Mutational analysis of a nanobody designed against a TFIIIC B-block binding subunit domain

The surface covered by the nanobody comprised an N-terminal strand and helix, the end of a later helix, and a strand leading into a glycine-rich C-terminal tail. The target was a B-block binding subunit of TFIIIC domain-containing protein, possibly represented by a single domain.

Target sequence: MVVFGVSKGCLKVLKVLSSSRANGTTQKEIIAATGLSVRSVKYALKTLVLRRLIWEIFLMDDLRCKMYLYGGKNGDK

Starting nanobody sequence: QVQLVESGGGLVQAGASLRLSCAASGSISSDNIFEMGWYRQAPGKQRELVAAIIILNGNTNYADSVKGRFTISRDRAKNMVYLQMNSLKPEDTAVYYCNFLYDGGGELVESWGQGTQVTVSS

The predicted pose of the binder on its target:
């Protein structure tokens, strides 16, 4: 079954994040890696965060400098 | 497409334990699976998340009502997911569904099992 509201853009973004460094990836880096528009990347990131597949983290505690990480921050093992 | 088959459900007394298993059939690489999980649905209620595990790092997420009693685990080599359910209560009675989120040929796909009934008598 295909999940309603999930797109090829979401998969592209998730694949970039799943192969990325453990320290996270910025929106600009995701746009460059996927070739998607800013709007498509923002939509995909919002969707993936709501699904708990990726997490927003803030570079050096700066709320304006967001990074994204597949699998979330420190695991709830 | 991946087909999921749950097993391990049944009728038990309150306080008992059950272990659910979910096996994926079909050709899928564990590298293409992003999340595995268990959901449940009681009659007249919405399907709700019970537990999920992120494949990359093993991070888990549990519903508040099952924390401390249920444990999700996975076998990456066999593409299997398990739910250990301890200290079962009548309110745990539901059909339990397993769920995989994966790359299904260029799309992010979510597959569901047929469900397994768990009934907990008081």
């Amino acid at each position: 079954m295909v999940v309603f509201g999930v797109s090829k853009g979401c998969l592209k973004v998730l694949k970039v994040l799943s192969s990325s460094r453990a320290n996270g990836t910025t929106q600009k880096e995701i746009i460059a890696a996927t070739g998607l528009s800013v709007r498509s990347v923002k939509y995909a990131l919002k969707t993936l965060v709501l699904r708990r597949l990726i997490w927003e983290i803030f570079l050096m505690d700066d709320l304006r400098c967001k990074m994204y990480l597949y699998g979330g921050k420190n695991g709830d093992k | 497409q991946v087909q999921l088959v749950e097993s391990g459900g049944g009728l038990v007394q309150a306080g008992a334990s059950l272990r659910l298993s979910c096996a994926a059939s079909g050709s899928i690489s564990s590298d293409n699976i992003f999340e595995m999980g268990w959901y449940r649905q009681a009659p007249g209620k919405q399907r709700e998340l019970v537990a999920a595990i992120i494949i990359l790092n093993g991070n888990t997420n549990y519903a508040d009502s099952v924390k401390g009693r249920f444990t999700i685990s996975r076998d990456r080599a066999k593409n299997m997911v398990y739910l250990q359910m301890n200290s079962l209560k009548p309110e745990d009675t539901a059909v339990y569904y397993c769920n995989f989120l994966y790359d299904g040929g260029g799309e992010l796909v979510e597959s569901w099992g047929q469900g397994t009934q768990v009934t907990v008598s008081s």

Every structure and effect on binding was computed, and none was measured. Residues are numbered sequentially along each chain, without an antibody numbering scheme.

In the starting model, the binder's CDR1 lay against target L11, L14, L53 and Y70, CDR2 followed the tail, and CDR3 reached the N-terminal helix, R51 and L53. Each step was compared with the reference, meaning the best design up to that point.

Step 1. F34M replaced a CDR1 phenylalanine that rested on target L11, L14 and Y70 and formed a backbone hydrogen bond to Y70. The mutation was predicted to be deleterious and was dropped. The variant could not be placed reliably on the target. A flexible methionine may cover this hydrophobic patch less well than a flat, rigid ring.

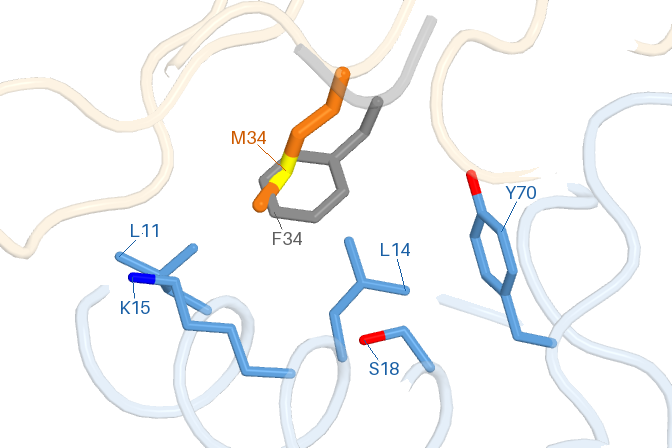
Binder F34M beside target L11, L14 and Y70, with the old side chain in gray, the new one in orange and target residues in blue. Only one of the repeated predictions is pictured each time, with dashes for its possible hydrogen bonds; some don't hold up in repeat predictions, and the text doesn't count them.

Step 2. I54Y changed a CDR2 isoleucine in contact with target Y70 and G71. By the model, the variant was more likely to bind, and it became the reference. The tyrosine hydrogen-bonded to the backbone of target R52 and lay against R52, L53, Y70, G71 and G72, while binder I55 and L56 gained backbone hydrogen bonds to target Y70. The longer, hydroxyl-tipped side chain probably bridged the two target segments and helped seat CDR2.

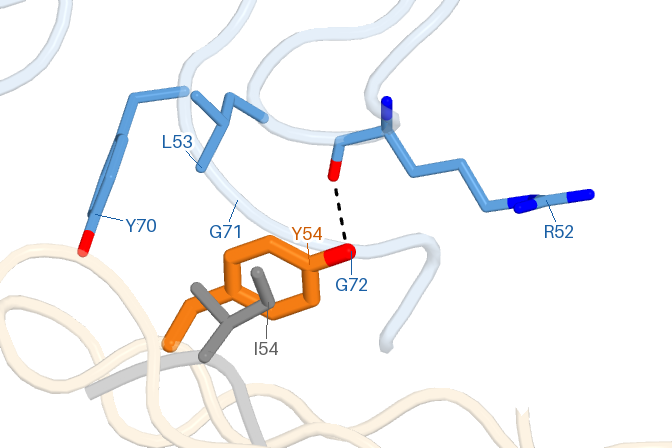
Binder I54Y with target R52, L53, Y70, G71 and G72.

Step 3. N59H altered a CDR2 asparagine that hydrogen-bonded to the backbone of target G72 and touched N74. The mutation was predicted to be neutral and was not kept. Histidine only grazed target G71 and G72, suggesting that the asparagine's contacts contributed little or were offset elsewhere.

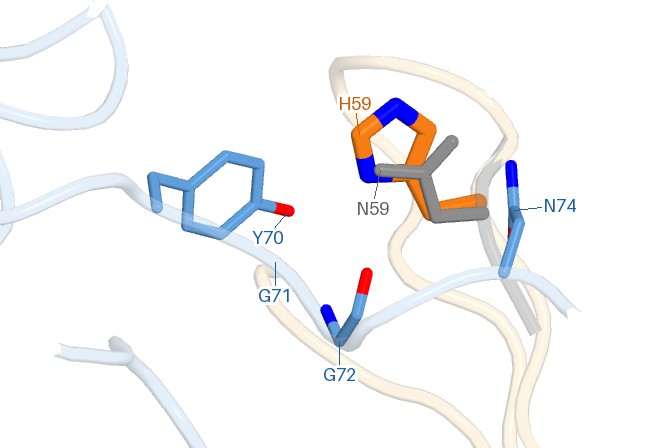
Binder N59H with target G71, G72 and N74.

Step 4. E107D shortened a CDR3 glutamate in marginal contact with target V3, K8 and L11. The variant was about as likely to bind, by the model, and the reference stood. Aspartate formed a hydrogen bond to target S7, which may be worth little at an interface edge where water competes for it.

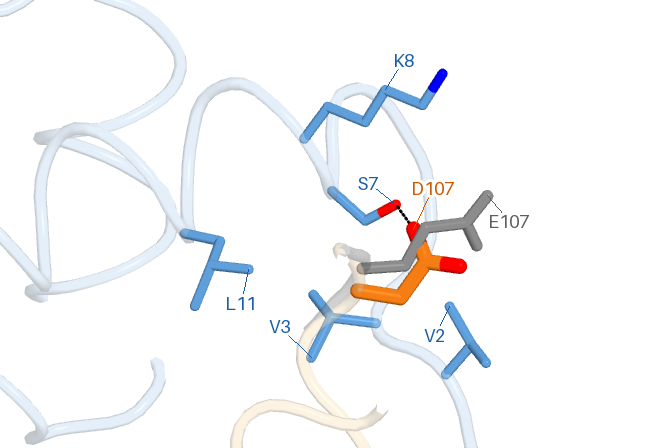
Binder E107D with target V3, S7, K8 and L11.

Step 5. N59T again replaced the asparagine that met target G72 and N74. It was predicted to be beneficial and was carried forward with I54Y. Threonine preserved the hydrogen bond to the G72 backbone and packed against G72 instead of N74. Its compact, branched side chain may fit beside a glycine better than asparagine or histidine does.

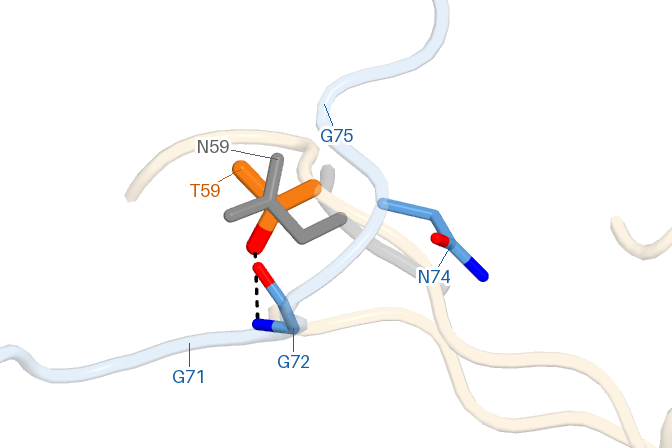
Binder N59T with target G71, G72, N74 and G75.

Step 6. L101E substituted glutamate for a CDR3 leucine that leaned on target L53. The mutation was predicted to be strongly deleterious and was rejected. No dependable binding geometry emerged. A likely cause was the cost of stripping water from a carboxylate next to a hydrophobic side chain.

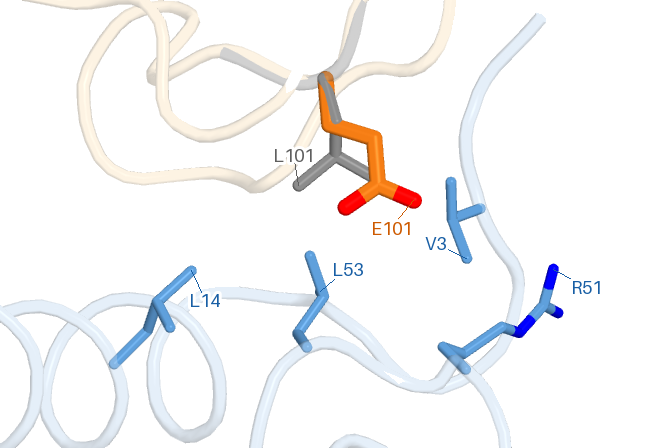
Binder L101E, overlaid on the reference pose, with target L14, R51 and L53.

Step 7. T60G, G106S and L108N were introduced together. Binder T60 had skimmed the target's tail, G106 had brushed target K8 and L11, and L108 had packed against target L11 and L14. By the model, the variant was much less likely to bind, and it was discarded. The nanobody shifted, its N108 found no stable partner, and its F34 stopped packing against target S18 and Y70; G60 and S106 remained peripheral. Loss of the leucine from the hydrophobic helix face was a plausible cause, although no mutation was isolated.

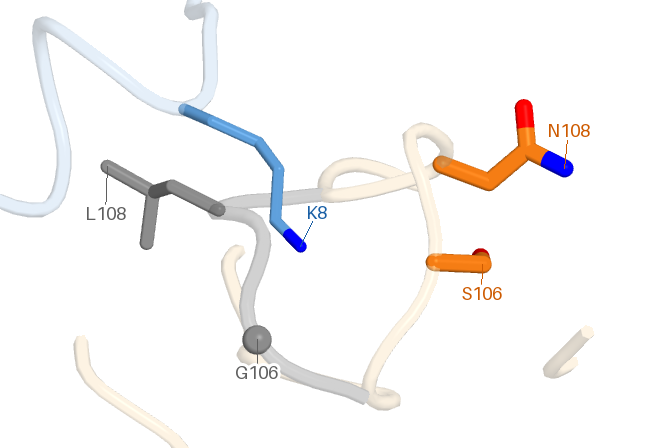
Binder L108N and G106S with target K8, the earlier binder being overlaid on the new pose.

Step 8. E35L, Y54I and L56S changed binder residues that contacted, respectively, target L53, the site spanning R52, L53 and Y70 to G72, and Y70. The combination was predicted to be strongly deleterious and was not adopted. The modelled complex was too uncertain to assign contacts. Removing the tyrosine probably contributed, but this step could not separate the mutations.

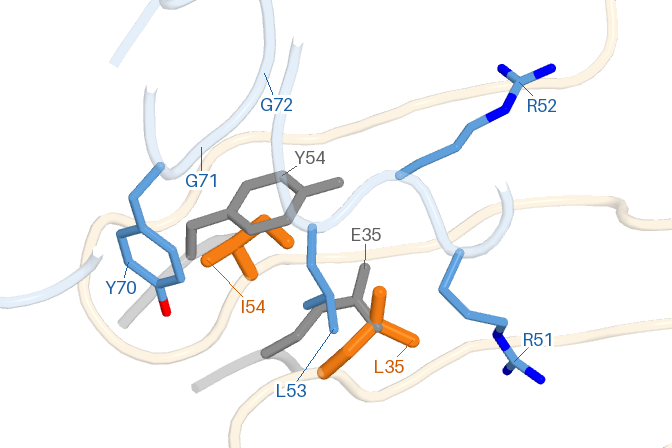
Binder Y54I and E35L with target R51, R52, L53 and Y70.

Step 9. Y54I alone reverted the tyrosine that linked the target R52 backbone with the Y70 to G72 segment. By the model, the variant was far less likely to bind, so Y54 stayed. Isoleucine still touched target L53, Y70 and G71, but the hydrogen bond to R52 disappeared, as did the backbone bonds from binder I55 and L56 to target Y70. This supported the inference that the tyrosine also positioned its neighbors.

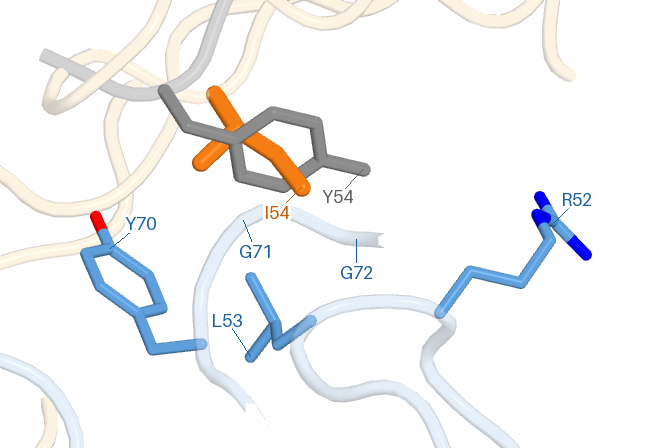
Binder Y54I with target R52, L53, Y70, G71 and G72.

Step 10. N57F replaced a CDR2 asparagine that lay against target Y70 and hydrogen-bonded to its backbone. The mutation was predicted to be strongly deleterious and was dropped. The model settled on no trustworthy arrangement. A phenyl ring cannot supply that hydrogen bond, and its bulk may also have crowded the loop.

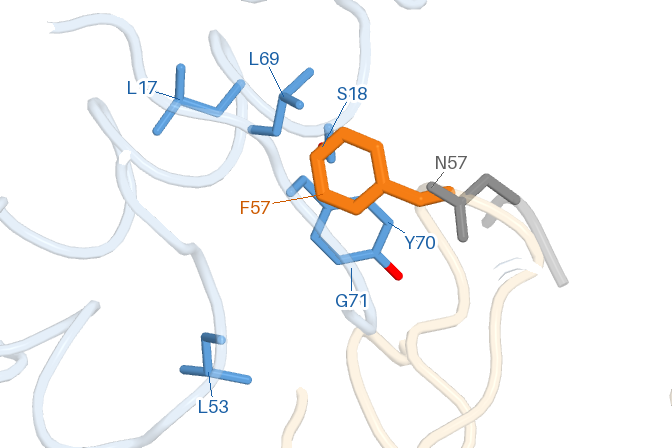
Binder N57F, overlaid on the reference pose, with target S18, L69, Y70 and G71.

Step 11. L101A, E107L and V109T were combined in CDR3, where the old residues had, respectively, rested on target L53, grazed L11 and grazed M1. The set was predicted to be beneficial, and all three entered the reference. Binder A101 retained the L53 contact, L107 packed against target V3 and K8, and T109 against M1. Binder L108 and E110 also gained contacts with target L53 and F4, respectively, and the T60 backbone paired with that of target K73. CDR3 may have settled closer to the target's N-terminus, but no single mutation could be credited.

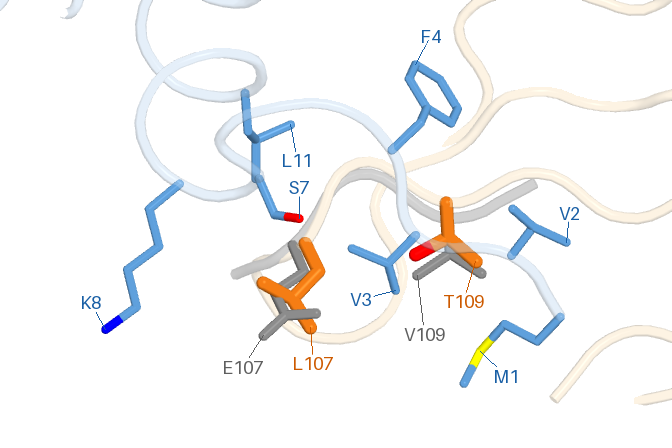
Binder E107L and V109T with target M1, V3, F4 and K8.

Step 12. N57Y exchanged the asparagine bonded to the target Y70 backbone for tyrosine. The variant was less likely to bind, by the model, and was set aside. Y57 touched target S18, R21 and Y70 and hydrogen-bonded to the S18 and R21 backbones instead, while binder Y54 lost its packing with target L53 and G72. Together with N57F, this suggested that the position suited a small polar residue, with the hydroxyl's new bonds compensating only in part.

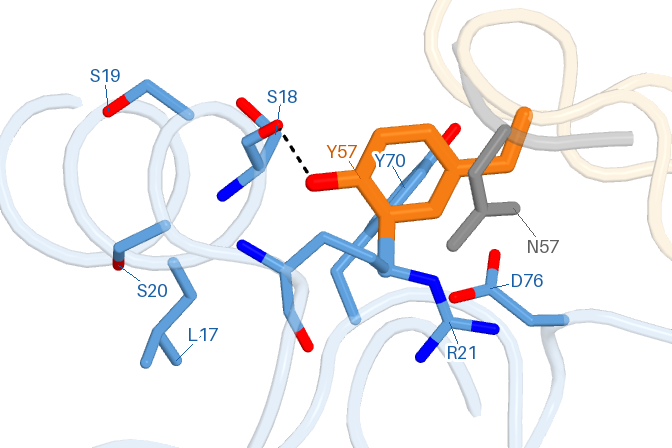
Binder N57Y with target S18, R21 and Y70.

Step 13. Y54V replaced the tyrosine that hydrogen-bonded to target R52 and covered L53 and Y70 to G72. It was predicted to be strongly deleterious, and the reference was unchanged. The binder's placement became uncertain. Like isoleucine, valine presumably lacked the reach and the hydroxyl needed to span this site.

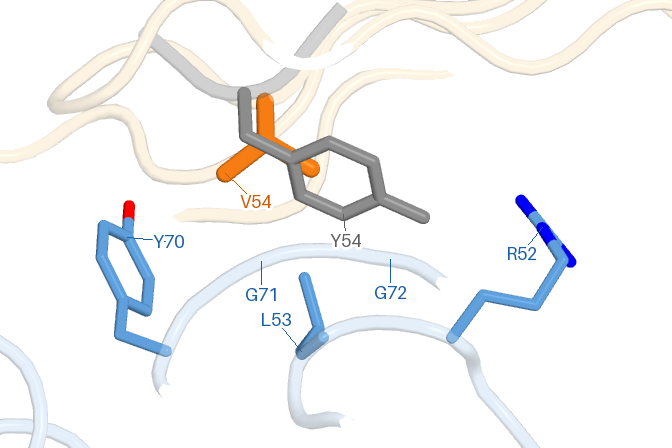
Binder Y54V with target R52, L53, Y70, G71 and G72.

Step 14. N61Y altered a CDR2 asparagine that touched target G72 and hydrogen-bonded to the K73 backbone. The mutation was predicted to be neutral and was not retained. Tyrosine lay against target N74, and the backbone pairing of binder T60 moved from target K73 and N74 to G75. The tail appeared flexible enough to trade one arrangement for another.

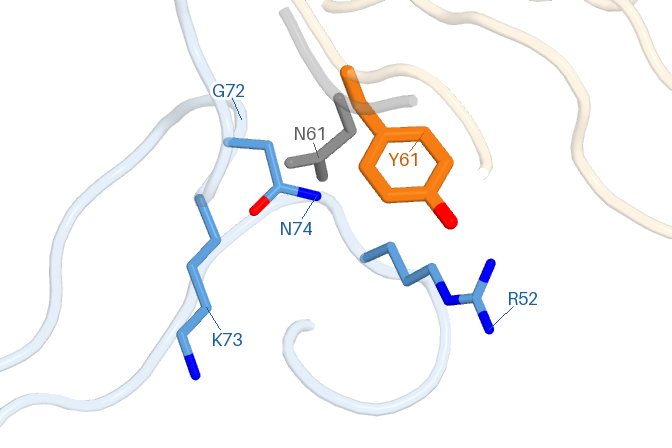
Binder N61Y with target G72, K73 and N74.

Step 15. Y54I, T59N and A101L restored starting residues at positions that contacted, respectively, the target site between R52 and Y70, G72, and L53. By the model, the variant was much less likely to bind, and it was rejected. Binder N59 hydrogen-bonded to target G72 and N74, and L101 still met L53, but I54 reached only Y70 and G71. Target Y70 also lost its packing with binder F34 and its bond to I55. Given step 9, Y54I could have accounted for the result by itself.

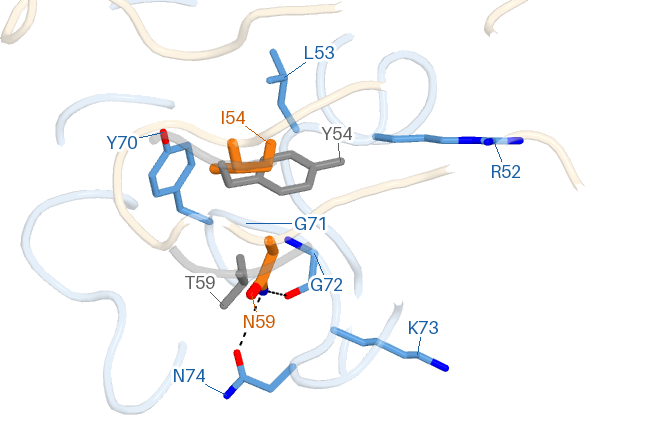
Binder Y54I and T59N with target R52, L53, Y70, G72 and N74.

Step 16. L107N replaced the CDR3 leucine lying against target V3 and K8. The mutation was predicted to be neutral, and leucine was kept. Asparagine hydrogen-bonded to target S7, as aspartate had, while binder T59 and T60 lost some contacts with the tail. Position 107 therefore seemed tolerant, and its hydrophobic packing was unlikely to explain step 11 alone.

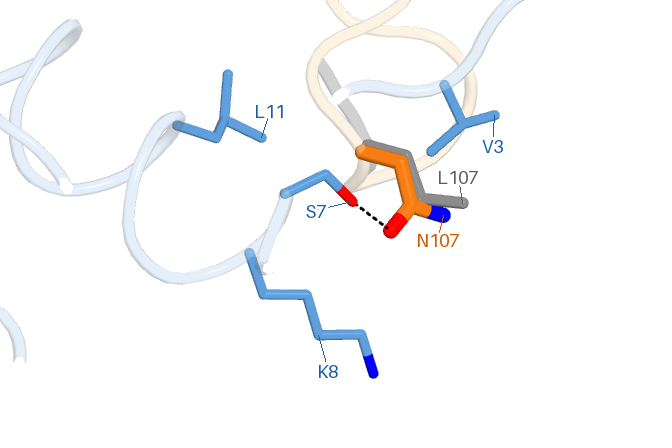
Binder L107N with target V3, S7, K8 and L11.

The best design was that of step 11, carrying I54Y, N59T, L101A, E107L and V109T. By the model, it was far more likely to bind than the starting nanobody, although confidence in its predicted interface was moderate.

Final nanobody sequence: QVQLVESGGGLVQAGASLRLSCAASGSISSDNIFEMGWYRQAPGKQRELVAAIYILNGTTNYADSVKGRFTISRDRAKNMVYLQMNSLKPEDTAVYYCNFAYDGGGLLTESWGQGTQVTVSS

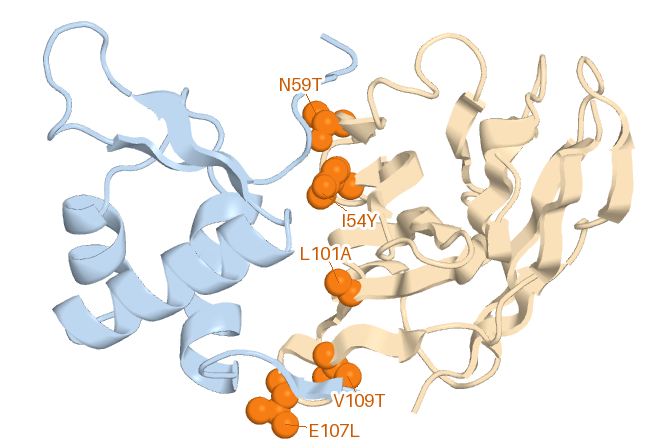
The final complex, with the target in pale blue, the binder in pale orange and side chains that differ from the start as orange spheres.

Overall, the predictions favored a binder that covered the target's hydrophobic L11, L14, L53 and Y70 while hydrogen-bonding to the backbone at R52 and from Y70 into the tail. The clearest preferences lay in the binder's CDR2: tyrosine at 54 to span the site, a small polar asparagine at 57, and a compact threonine at 59. Over the hydrophobic patch, they favored aromatic F34, a nonpolar residue at 101 and, on the evidence of a combined change only, L108. Salt bridges from binder E35 and E110 to target R51, and from binder D103 to target K15, bordered the final modelled interface but were not tested individually. Binder positions 61 and 107 tolerated the substitutions tried. The predictions argued against branched aliphatic residues at 54, aromatic rings at 57, methionine at 34 and a negative charge at 101.